The target was an HAD-IA family hydrolase from Bacillota.

Target sequence: MKYKLVIFDLDGTLLNTLDDLVDSTNYALSKNHLPTRTLNEICSFVGNGIRKLIERSLPEGSSDTVVNQVHLDFTDYYIDHCNDKTTAYPGIVELLEKLKKLGVHSAVVSNKADDAVKQLCNLYFSNVIDFALGHKVGVPCKPEPDSVFMVLDEFSCEKSEAVFVGDSDIDIQTARNSGMDCICVSWGFREAEFLKKKGATTIISSPDELIGYLV

Starting minibinder sequence: QEKERYQFDFEGESRGVLENFYLKLFPTKVRVLMADGDGMLLKQFPSSDSSFDEILEEVKDIVRENQERFIGDDEELLNELLDRIEEFIRRVQ

This is the structural model for those sequences.
Amino acid sequence: MKYKLVIFDLDGTLLNTLDDLVDSTNYALSKNHLPTRTLNEICSFVGNGIRKLIERSLPEGSSDTVVNQVHLDFTDYYIDHCNDKTTAYPGIVELLEKLKKLGVHSAVVSNKADDAVKQLCNLYFSNVIDFALGHKVGVPCKPEPDSVFMVLDEFSCEKSEAVFVGDSDIDIQTARNSGMDCICVSWGFREAEFLKKKGATTIISSPDELIGYLV
Amino acid sequence: QEKERYQFDFEGESRGVLENFYLKLFPTKVRVLMADGDGMLLKQFPSSDSSFDEILEEVKDIVRENQERFIGDDEELLNELLDRIEEFIRRVQ
């Protein structure tokens, strides 16, 4: 096998979480008497962590006090609604099972809060994800490589023996900053043309295509 | 999803890293949220068969378990928060 470890993004790569993120963001905005956002707007805001999603969803010039309150209301709502509409993309569970049978480790690195990442991975991917790491306070988010290095250490794996799989320009940058290969997926939150413009060299359109890149 | 019956809010000001503490009492559960400038901690526990004294002690335990992150060594802030939580729980009892 060319790689011992595959590191996946979660949102837009393994799980289609967009509808639940939209519902929770708009709940929090409405509760605070603020304008809601469209699905396309929120899709463009996702990927840099929940605080950044909230900041981008707010009117320009919103105070830190407003950001804090909307972030709180989002968090309070999302924990009860994070799996209302969320599903694994077709073929993902089958892919992860194949990786396990091949002796290839599967891990998750996400800018979503670590508790939510671990909860969702346990619910959707029990026994097929070997390690899941979300955002921990004090550890920089992607595109900084810090979380990737923590996962590499977990598996005693060199960066040349791992590949990052994600759906956004943040994942391309993360792989670059980590010094590892990147495979982009076109079924997530970004169009293939956008990913090409952001420097994607390998784009796959279905999960089963990944296996061919591991040999 | 059930709606909370009572909510307690506390703002930590600039006295430590704690910005907000929220306590929500639902018919069947209790939710605690603690926020600093970087993110939020959320804890929940069932309370359907719990007394108010049992709820108060569990909430105090959550605060103490997370004291280092959110409060540090500011004993005045800690005591003020715990006293206000106890006052709130007694009032809604």

All structures and outcomes described here were predicted by computation, and none was measured in an assay.

## Design 1

Given R69I, the variant was expected to surpass its parent, the starting design, in binding the target. On the binder's first helix, both arginine and isoleucine lay against target loop residue V137. Isoleucine probably suited this nonpolar neighbor better because it offered hydrocarbon without a charge to keep solvated. This design became the parent.

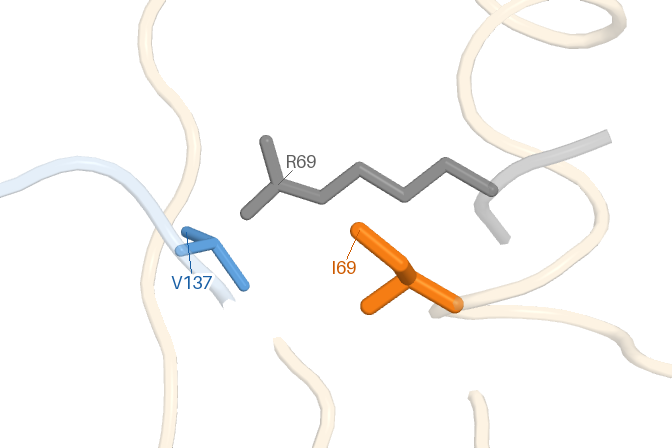
R69I is shown beside target V137, with the old side chain gray, the new one orange and the target residue blue. Only one of the repeated predictions is pictured each time, with dashes for its possible hydrogen bonds; the discussion ignores those that don't recur across predictions.

## Design 2

The Y22R variant was predicted to engage the target far more strongly than the parent did. On binder strand 2, tyrosine had hydrogen-bonded to target Q69 and rested on L72. Arginine kept the L72 contact and exchanged the hydrogen bond for salt bridges to target D73 and D76. Pairing a positive charge with this acidic helix face likely explained the gain, and Y22R was carried forward.

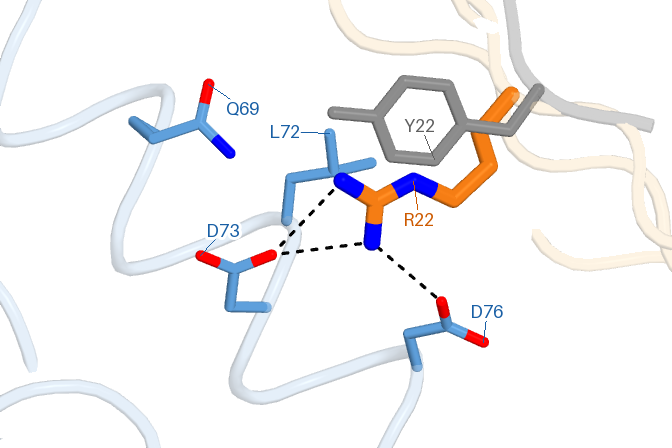
Y22R is shown with target Q69, L72, D73 and D76.

## Design 3

Engineered into the parent, D38Q+M40N+K43Y+F70M greatly loosened predicted binding. No reliable complex emerged, leaving only the old contacts to interpret. M40, on binder strand 4, had nestled against target H71, L72 and T75, and binder F70 against target V137, while D38 and K43 had merely grazed the target. A short, polar asparagine plausibly failed to replace the methionine's packing, though that mutation was not tested alone.

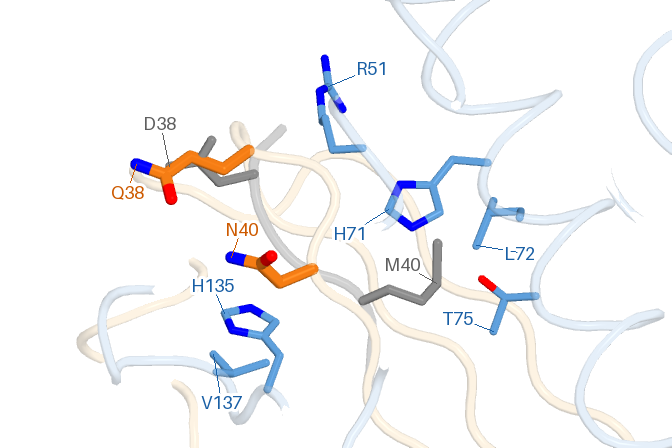
M40N and D38Q appear with target R51, H71, L72, T75, H135 and V137.

## Design 4

Relative to the parent, G39N made a roughly equivalent binder in the prediction. The strand 4 glycine had made no lasting contact, whereas asparagine reached target V137, as did binder L41 nearby. The extra packing brought no evident benefit, and the parent was retained.

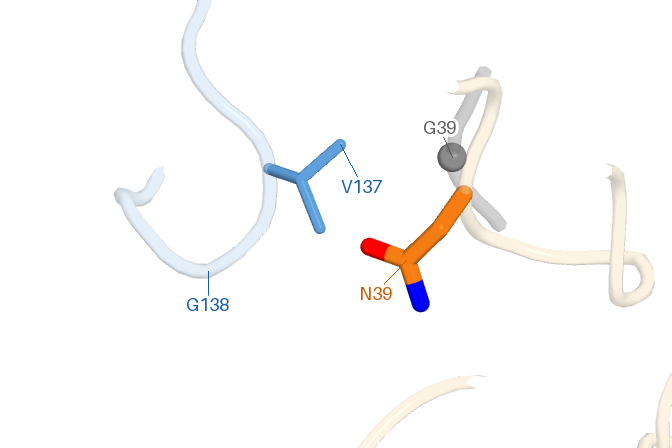
G39N is shown near target V137 and G138.

## Design 5

Given E11K+L33M+L42A+F70I, the variant was expected to bind far more weakly than the parent. Binder K11, on strand 1, gained a hydrogen bond to target Q69, while M33 and I70 kept their predecessors' partners. The visible loss lay on strand 4, where L42 had fitted against target T75, I79 and D115 and alanine scarcely reached them. That truncation was the likeliest cause, although binder R31 picked up contact with I79 and the other mutations could have contributed.

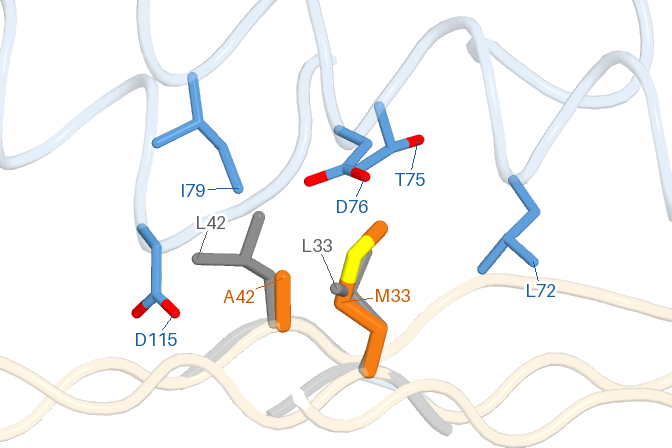
L33M and L42A appear with target L72, T75, D76, I79 and D115.

## Design 6

The V17K variant was modelled to engage the target about as strongly as the parent did. Neither side chain at this strand 2 position made sustained contact with the target, so the added charge presumably had no partner there. The mutation was not kept.

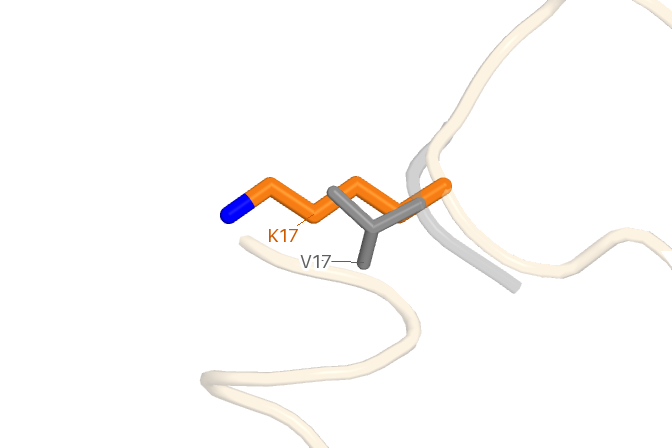
V17K is shown with no target residue close enough to be drawn.

## Design 7

Introduced into the parent, E19R+K24E+G37S+L42F sharply weakened computed binding. On binder strand 2, K24 had formed a salt bridge with target D76; glutamate instead set one negative charge beside another, probably a costly repulsion. Other losses prevented a firm attribution. Binder positions 19 and 37 gave up hydrogen bonds to target N68 and R51, respectively, although binder N20 and D36 took over those partners. Binder F42 retained only target I79, and binder Q1 let go of target D80.

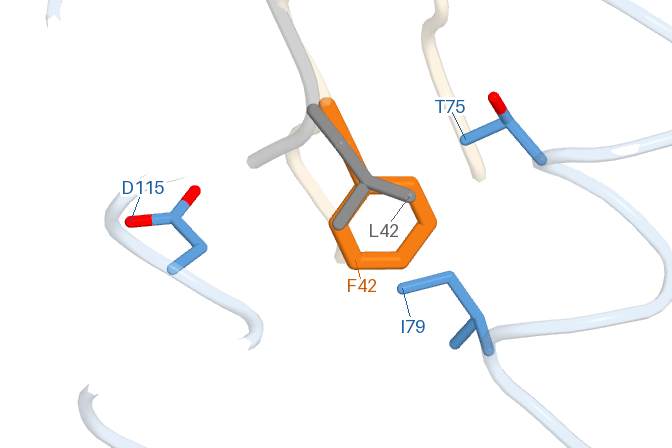
L42F is shown with target T75, I79 and D115.

## Design 8

Relative to the parent, Q1R+N20Y+R22Y+I69Y made a poorer predicted binder. Restoring tyrosine at binder position 22 removed the salt bridges to target D73 and D76, leaving a hydrogen bond and packing with D76. In light of design 2, this reversal probably drove the decline. Binder R1 added a salt bridge to target D84, Y20 stayed against target L72, and Y69 spread over target V137 and G138, but their separate effects were unresolved.

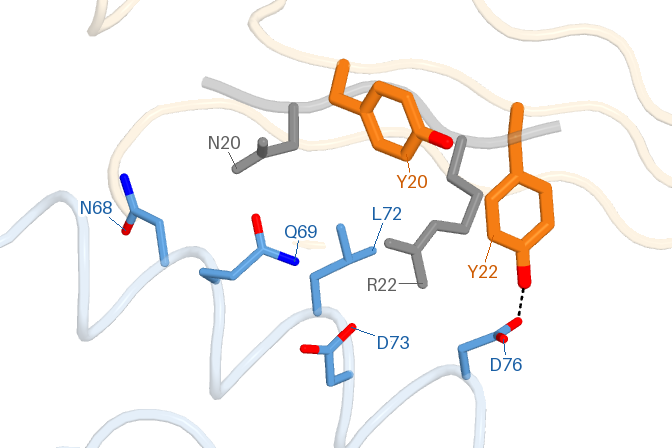
R22Y and N20Y appear with target N68, Q69, L72, D73 and D76.

## Design 9

Given L42F alone, the variant was expected to fall short of the parent in binding. Leucine had touched target T75, I79 and D115, whereas phenylalanine lost T75. Together with the alanine in design 5, this suggested a site sensitive to shape, where a branched aliphatic chain fitted better than a flat ring or a methyl group.

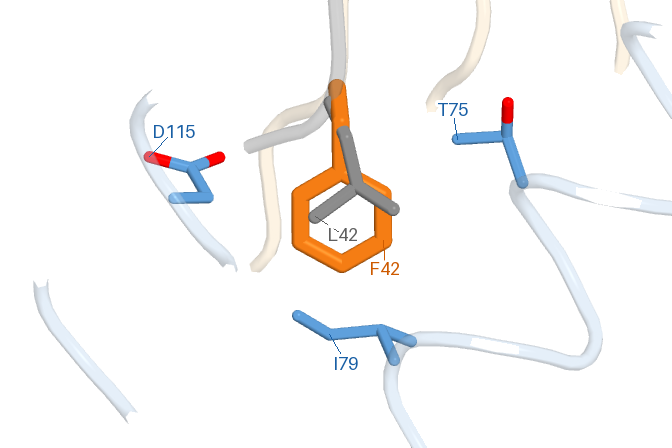
L42F is shown beside target T75, I79 and D115.

## Design 10

The R22H+L33A+G37Q+I69F variant was predicted to engage the target much less strongly than the parent did. Its placement on the target was uncertain. Histidine, short and mostly neutral, was unlikely to sustain the salt bridges of binder R22, and alanine probably could not cover target L72, T75 and D76 as L33 had from strand 3. The loop and helix mutations might also have mattered.

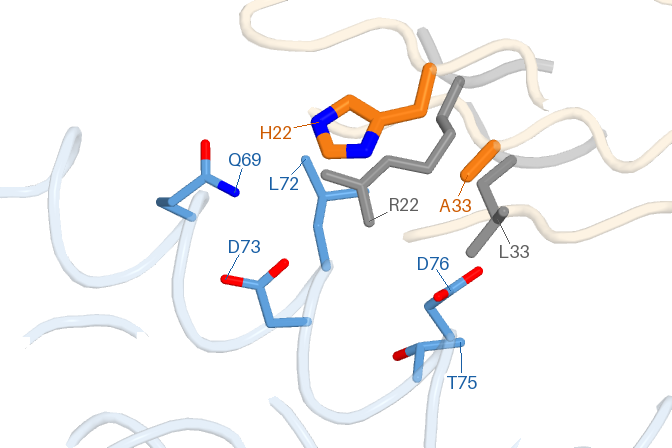
R22H and L33A appear with target Q69, L72, D73, T75 and D76.

## Design 11

Built into the parent, E11H+R22H+K24R+D38Y greatly loosened modelled binding. Binder H22 still lay against target L72 but bridged to neither D73 nor D76. Binder R24, despite conserving the charge, lost lysine's salt bridge and only brushed D76. Positions 11 and 38 remained marginal to the interface, pointing to the lost ion pairs as the probable cause.

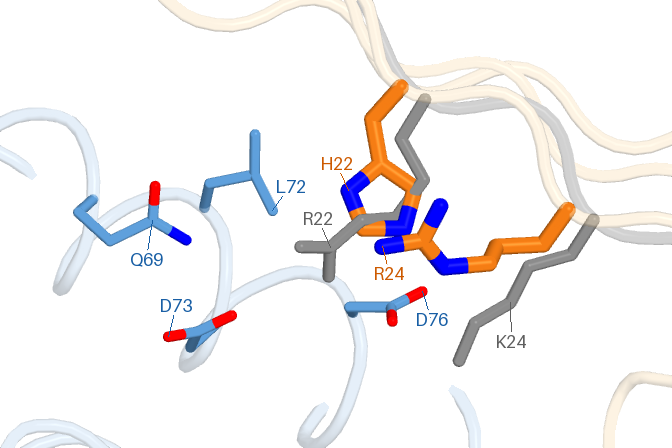
R22H and K24R are shown with target Q69, L72, D73 and D76.

## Design 12

Relative to the parent, E19P+R22G+G37E+F70M made a far poorer binder by prediction. The complex could not be modelled with confidence. Glycine removed the side chain that had paired with target D73 and D76, and both proline and glycine tend to destabilize β-strands. Binder strand 2 may therefore have lost its shape along with its contacts, though no mutation could be singled out.

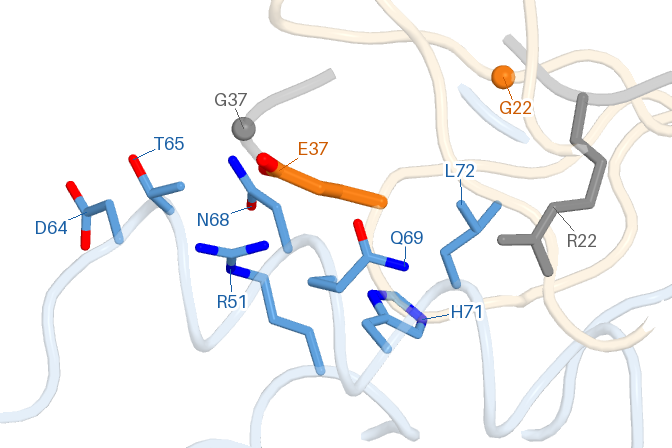
R22G and G37E are shown near target R51, N68, Q69 and L72, with the variant superimposed on the parent's pose.

## Design 13

Given R31A, the variant was expected to fall far short of the parent in binding. From binder strand 3, arginine had formed salt bridges with target D76 and D80 and a hydrogen bond to the D76 backbone. An alanine side chain could supply none of these, and no dependable bound arrangement remained. This single mutation marked R31 as a likely anchor.

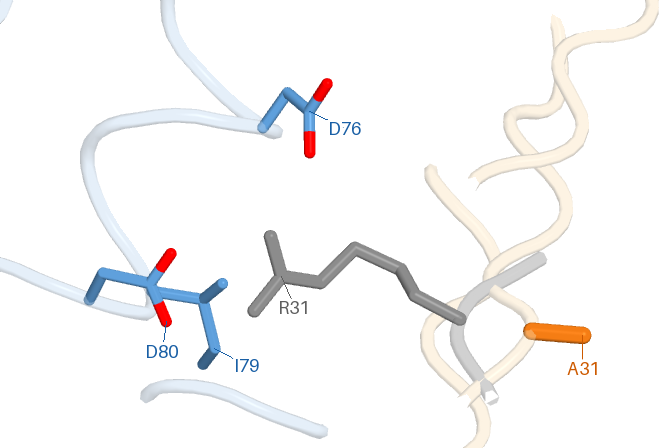
R31A is shown with target D76, I79 and D80, with the variant overlaid on the parent's pose.

## Design 14

The G37S variant was computed to engage the target about as strongly as the parent did. This binder loop position hydrogen-bonded to target R51 through its backbone before and after, which probably explained why a small side chain was tolerated. Design 2 remained the parent.

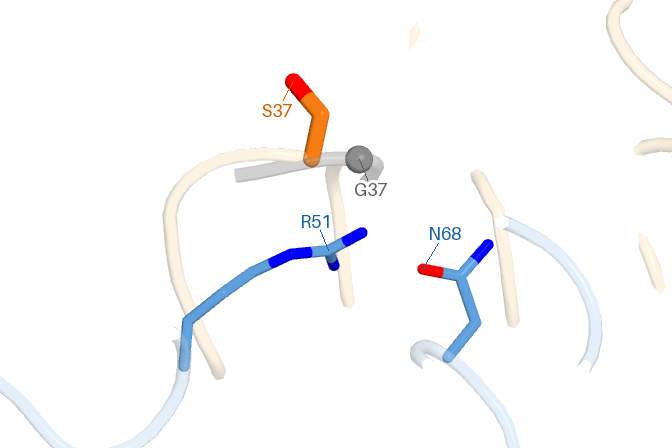
G37S appears with target R51 and N68.

## Design 15

Engineered into the parent, L18S+E19F+A35L+D36Y tightened predicted binding. On binder strand 3, A35 had made no stable contact, but leucine reached target N68, H71 and L72. Binder S18 only skimmed N68, while F19 and Y36 had no persistent target partner, so the hydrogen bond from E19 to N68 was lost. Elsewhere, binder D38 settled against target R51, R22 left target L72, and L42 left target D115. The new nonpolar packing by L35 offered the most plausible explanation, although it was not isolated. All four mutations were kept.

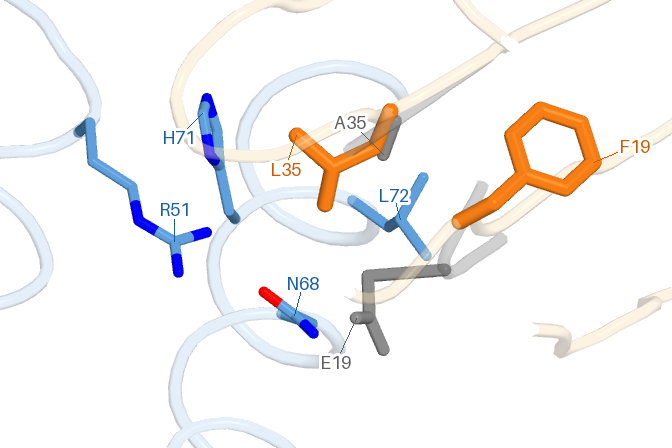
A35L and E19F are shown with target R51, N68, H71 and L72.

## What the predictions favored

Design 15 was the best overall. It carried L18S+E19F+Y22R+A35L+D36Y+R69I, had a confidently modelled interface and was predicted to bind far better than the starting design.

Final sequence: QEKERYQFDFEGESRGVSFNFRLKLFPTKVRVLMLYGDGMLLKQFPSSDSSFDEILEEVKDIVRENQEIFIGDDEELLNELLDRIEEFIRRVQ

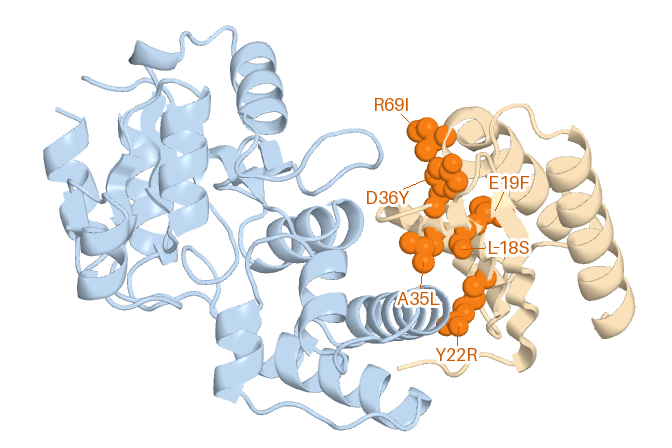
The final complex is shown with the target pale blue, the binder pale orange and side chains that differed from the start as orange spheres.

The predictions favored a binder sheet presenting positive charges to the target's acidic helix face at D73, D76 and D80. Arginines at binder positions 22 and 31 had the clearest support, with lysines at 24 and 29 supplying further salt bridges.

Beside these charges, the preferred surface was nonpolar. Binder L33, L35 and M40 covered the target helix around L72, and L42 met target I79. Binder I69 and F70 lay against target V137, with isoleucine preferred to arginine at position 69.

The predictions argued against replacing R22, truncating R31 or placing phenylalanine at position 42. Less directly, combined mutations cautioned against an acid at position 24 and against shortening L33, M40 or L42. The single mutations tried at binder positions 17, 37 and 39 were tolerated but offered no predicted gain.